The target is a bacterial protein annotated as a pilus assembly protein, and the binder a nanobody directed at a largely helical patch on its surface. All structures and binding effects described here were computed, and would need to be confirmed by experiment.

Target sequence: MQKTIIDSGPLIALFDGSDKYHNKVLNFIKSYKGKLITSWPVITEVSHMLDFNLQVQIDFLKWCEMGGIEVYNITQDEISNIRIMMEKYIDIPMDLANGTLMYIANKEKIKNIVSIDSDFDIYITLKKQSLNNLLKKT

Starting nanobody: QVQLQESGGGLVQPGGSLRLSCAASGSTSRILGMGWYRQPPGKQREWVATIVGVASTSYADSVKGRFAISRDNAKNTVYLQMNDLKPEDTAVYYCNAFPQGGESWGQGTQVTVSS

Residues are numbered sequentially along each chain, not by an antibody scheme. The target's site combined nonpolar residues, including L14, F15, L26, I29, W63 and M66, with polar ones such as K30, Q55 and D59. All three binding loops of the nanobody, CDR1 to CDR3, reached it. Each variant was built on and compared with the incumbent, the best design so far.

The first variant paired A55S with S58H in CDR2. Binder A55 had rested on target Q55, with a backbone hydrogen bond to D59, while binder S58 lay against target G17. Predicted binding was much weaker. No reliable pose emerged, and neither substitution could be blamed alone.

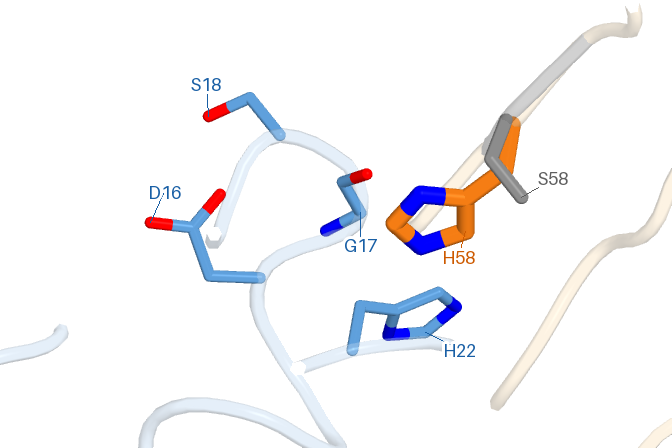
S58H is overlaid on the earlier pose, with the old side chain in gray, the new in orange, and target D16, G17, S18 and H22 in blue. Only one of the repeated predictions is pictured each time, with dashes for its possible hydrogen bonds; the description keeps to bonds found in a majority of the models.

G53D replaced a CDR2 glycine that only grazed target D59. This also weakened predicted binding greatly, leaving the pose uncertain. A carboxylate so near D59 was plausibly repelled by it.

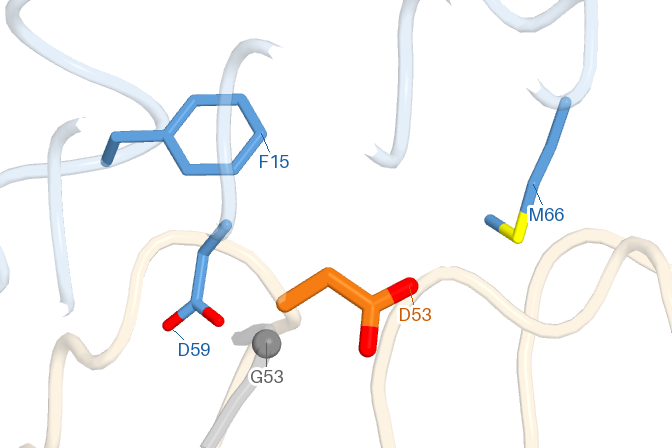
G53D is overlaid on the earlier pose near target F15, D59 and M66.

In CDR3, G102R changed a glycine whose backbone hydrogen-bonded to that of target K30. Predicted binding became far weaker, and the nanobody could not be placed reliably. Such a close approach of two backbones may have left no room for arginine.

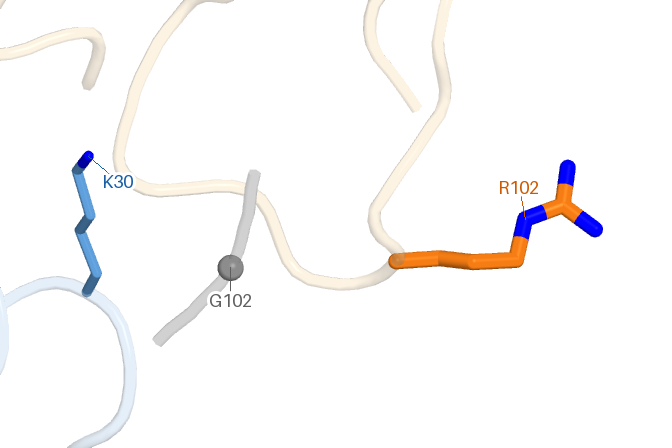
G102R is overlaid on the earlier pose beside target K30.

L32D altered the CDR1 leucine that nestled against target L14, F15 and W63. The result was much weaker predicted binding, with no dependable model of the complex. Burying a charge among nonpolar side chains means stripping away its water, which probably explained the loss.

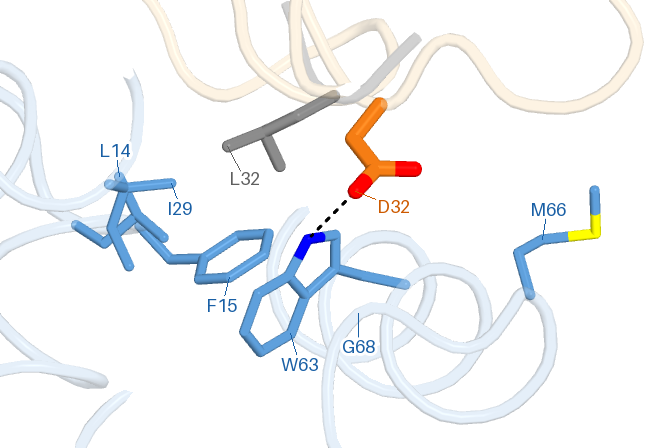
L32D is shown with target L14, F15, I29 and W63.

F98I exchanged the CDR3 ring lying on target L26 and K30 for a branched side chain. Predicted binding was weaker. Isoleucine reached both residues, and CDR1 even gained contacts with target G67 and I29, so the contacts alone did not explain the result.

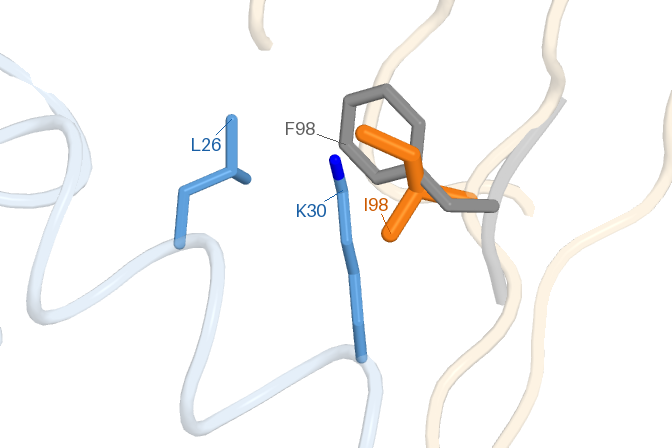
F98I is shown against target L26 and K30.

E103D shortened the CDR3 glutamate that leaned on target K30 and formed a salt bridge with it. The variant had weaker predicted binding. Aspartate made no lasting contact, and binder G101 lost its backbone hydrogen bond to target I29. The same charge apparently did little without the same reach.

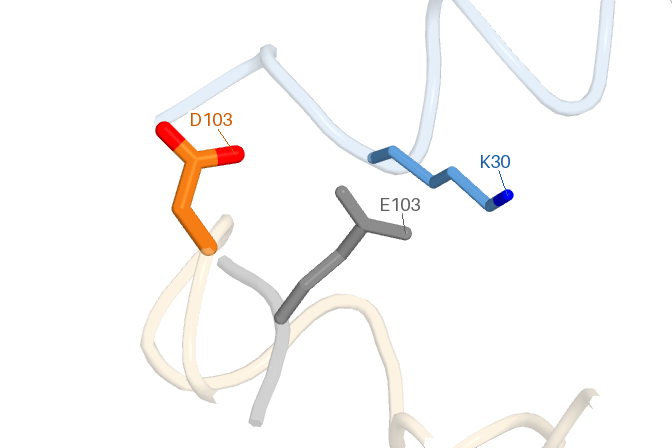
E103D is shown near target K30.

S58L put leucine in place of the CDR2 serine next to target G17. Predicted binding weakened. Leucine met target H22 instead, suggesting that it was too bulky to sit where serine had.

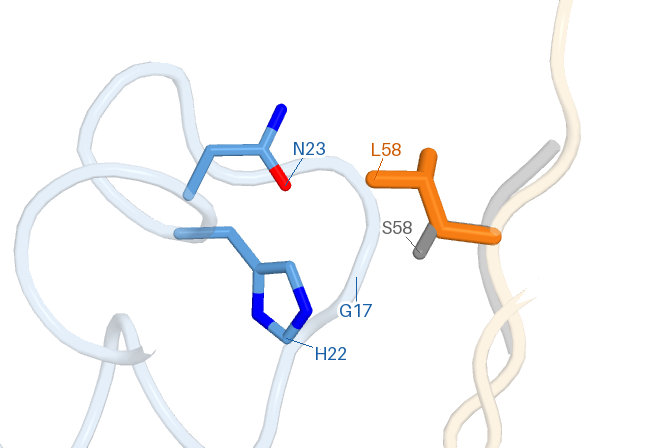
S58L is shown with target G17, H22 and N23.

Next came L32M with S56V. Binder L32 had touched target L14, F15 and W63, while S56 in CDR2 lay on target F15 and hydrogen-bonded to the backbones of F15 and G17. Predicted binding was stronger, and this variant replaced the starting design as the incumbent. Methionine contacted target L14, I29 and W63, and valine traded the hydrogen bonds for contact with F15, D16 and the target's own V56. A better nonpolar fit seemed likely, though this comparison could not divide the credit.

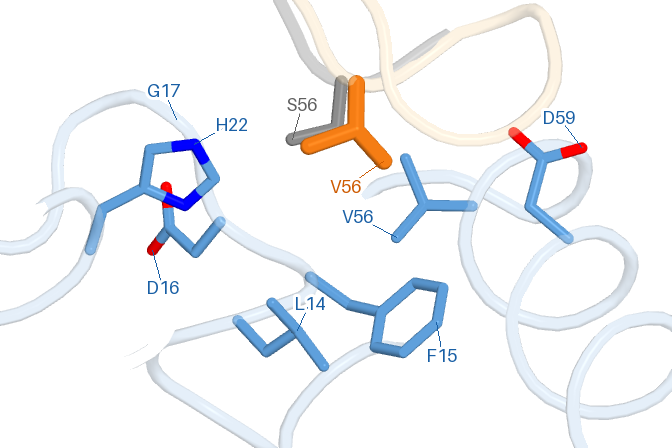
S56V is shown among target F15, D16, G17 and V56.

G53M gave a long, uncharged side chain to the binder glycine that brushed target D59. It made predicted binding stronger and was carried forward. Methionine stretched across target D59, K62, W63 and M66, probably covering helix surface that glycine had left bare, without the charge that aspartate had brought.

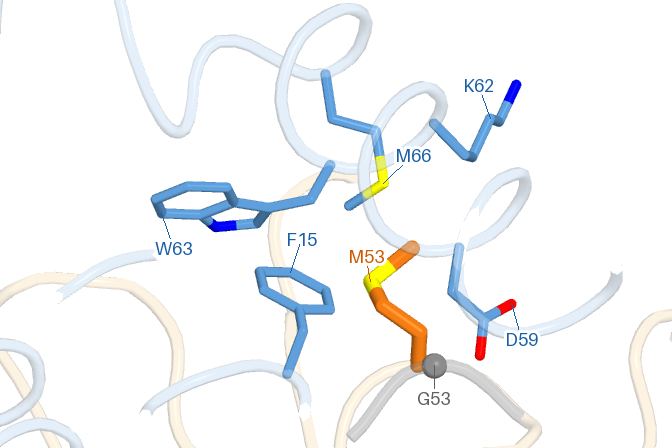
G53M is shown with target D59, K62, W63 and M66.

M32L restored leucine where the binder's methionine touched target L14, I29 and W63. Predicted binding came out weaker. Leucine kept L14 and W63 but missed I29, and binder V52 lost contact with target L26. This reversal isolated a benefit of methionine in the incumbent, perhaps owed to its longer, more flexible chain.

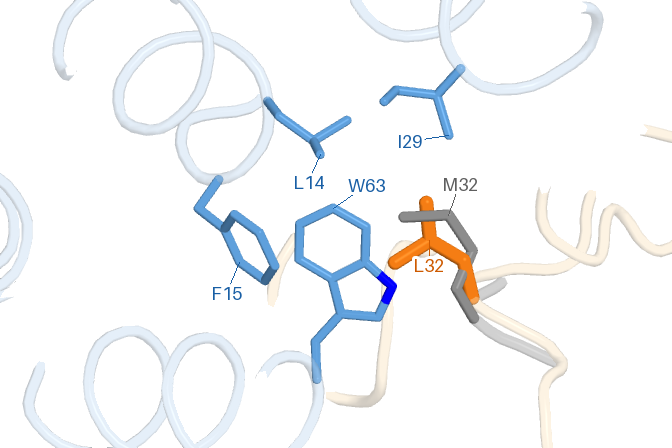
M32L is shown with target L14, F15, I29 and W63.

P99K replaced a CDR3 proline that scarcely reached target K30. Stronger predicted binding made this the new incumbent. Lysine only skimmed target I29 and K30, while binder E103 kept its salt bridge but no longer lay against K30. The contacts did not account for the gain, although removing proline's backbone constraint might have let the loop settle better.

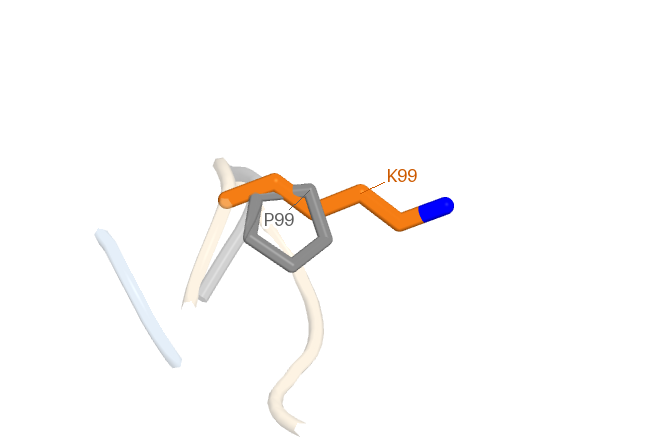
P99K is shown with no target residue close enough to draw.

V54L enlarged a CDR2 valine that rested on target Q55 and hydrogen-bonded through its backbone to D59. Predicted binding was essentially unchanged, so the incumbent stayed. Leucine kept the backbone bond but lost Q55, while binder M53 picked up target F15, possibly offsetting that loss.

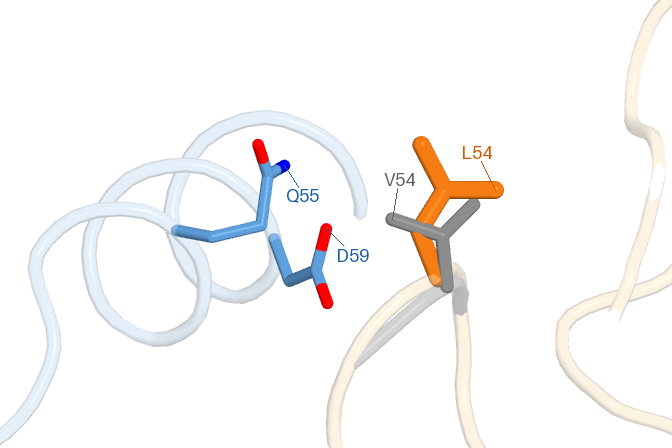
V54L is shown beside target Q55 and D59.

V52A trimmed the CDR2 valine seated against target F15 and L26. Predicted binding was far weaker, and no trustworthy pose remained. Removing just two methyl groups may have opened a gap in the nonpolar heart of the interface.

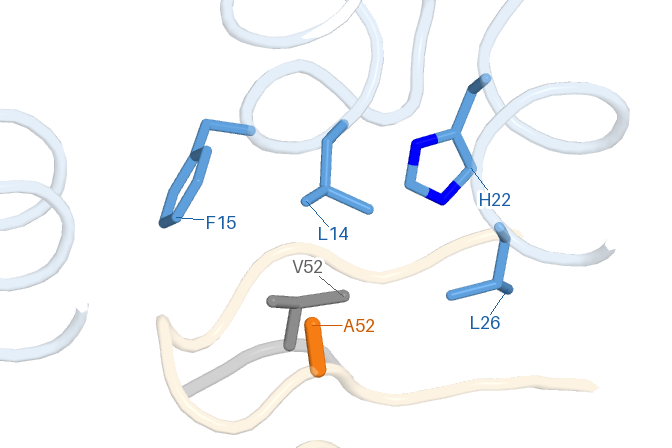
V52A is shown with target L14, F15, H22 and L26.

R30Y replaced the CDR1 arginine that hydrogen-bonded to the backbone of target M66. Predicted binding held about level, and the substitution was not kept. Tyrosine made only glancing contact with M66, suggesting that the hydrogen bond had contributed little.

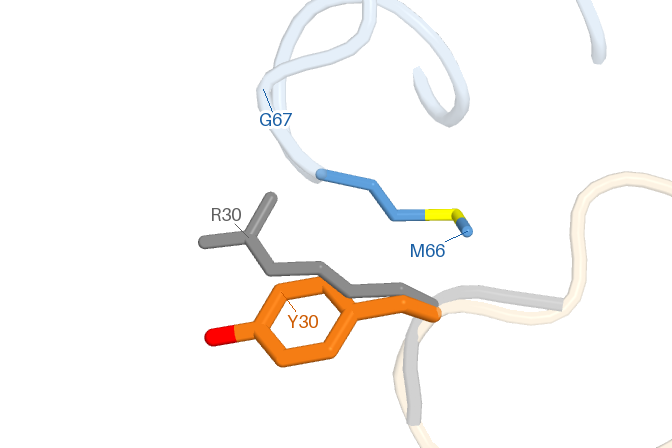
R30Y is shown near target M66 and G67.

M53E put glutamate where the binder's methionine spanned target D59, K62, W63 and M66. Weaker predicted binding followed. Glutamate, though similar in length, retained only D59. Together with G53D, this suggested that an acid was ill suited to a surface made of nonpolar groups and another acid.

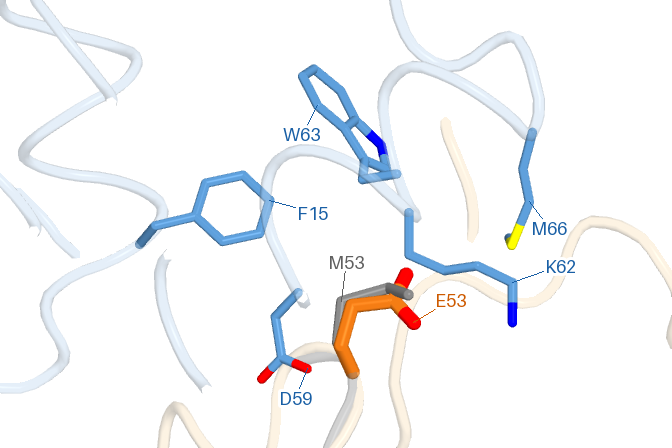
M53E is shown with target D59, K62, W63 and M66.

M53G with V54T removed that same methionine and made its neighbor, which touched target Q55 and D59, polar. The pair gave weaker predicted binding. Threonine added hydrogen bonds to both Q55 and D59, but glycine hardly reached D59. Given the earlier G53M result, the missing methionine was the likelier cause.

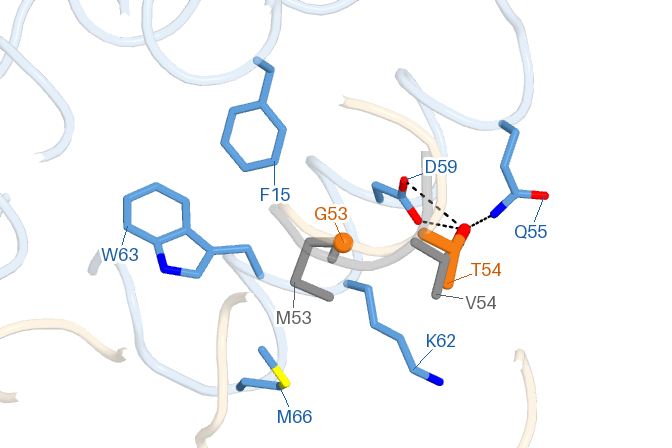
M53G and V54T are shown with target Q55, D59, K62, W63 and M66.

S58T added a methyl group to the binder serine against target G17. Predicted binding stayed about the same, and serine was retained. Threonine still met G17. Elsewhere, binder Q100 gained target Y32, while binder V52 and V56 lost target F15 and D16, respectively. The position seemed to tolerate a small increase in size.

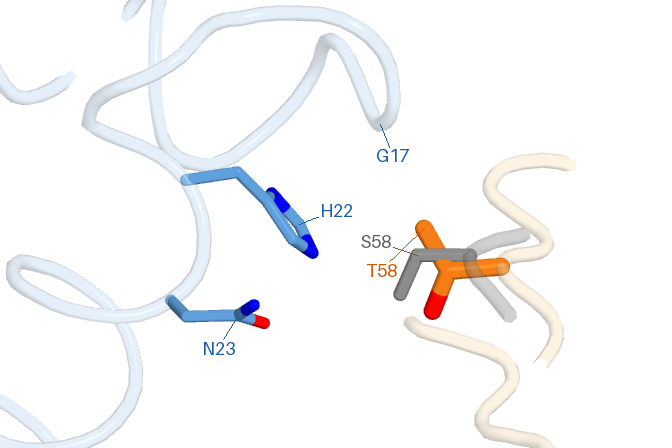
S58T is shown with target G17, H22 and N23.

R30N with V56A shortened both the binder arginine bonded to target M66 and the binder valine touching target F15, D16 and V56. Predicted binding was weaker. Asparagine only grazed M66, and alanine kept just F15. Binder M32 and M53 gained target F15, but M32 lost target I29 and binder V52 lost target L26. Since R30Y had been tolerated, V56A was the likelier cause, though it was never tested alone.

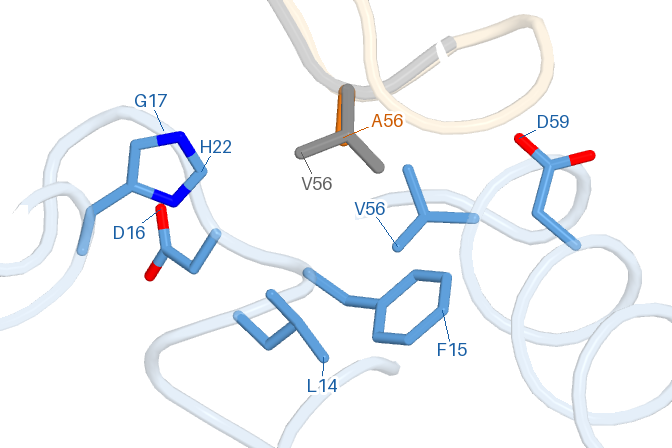
V56A is shown among target F15, D16, G17 and V56.

The best design overall carried L32M, G53M, S56V and P99K. Its predicted binding was much stronger than that of the starting nanobody, and its interface was modelled with confidence.

Final nanobody: QVQLQESGGGLVQPGGSLRLSCAASGSTSRIMGMGWYRQPPGKQREWVATIVMVAVTSYADSVKGRFAISRDNAKNTVYLQMNDLKPEDTAVYYCNAFKQGGESWGQGTQVTVSS

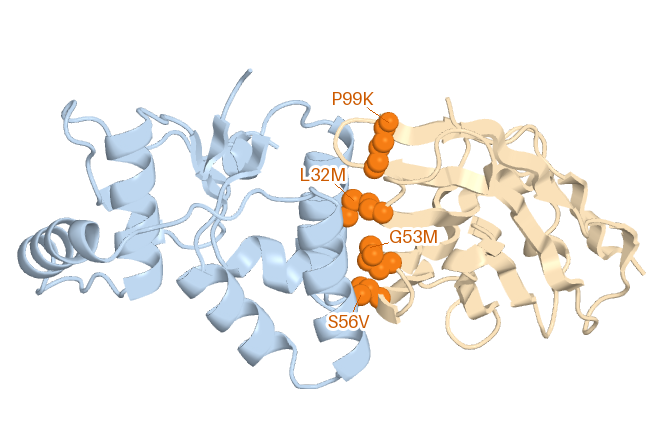
The final complex is shown with the target in pale blue, the binder in pale orange, and the side chains that differ from the start as orange spheres.

The predictions favored a binder that covered the target's nonpolar patch with well-fitted, uncharged side chains. That meant methionine at binder position 32 against target L14, I29 and W63, valine at 52 against target F15 and L26, and methionine at 53 along the target helix from D59 to M66. Valine at 56 probably helped, although it was only examined in paired substitutions. Around target K30, the models favored phenylalanine at binder position 98, glycine at 102 and the full reach of glutamate at 103. Lysine did better than proline at 99, for reasons that remained unclear.

Binder positions 30 and 54 each tolerated a replacement, and 58 suited a small residue such as serine or threonine. The changes to avoid, by these predictions, were acids at 32 or 53, bulk at 58 or 102, loss of the ring at 98, and shorter side chains at 52 or 103.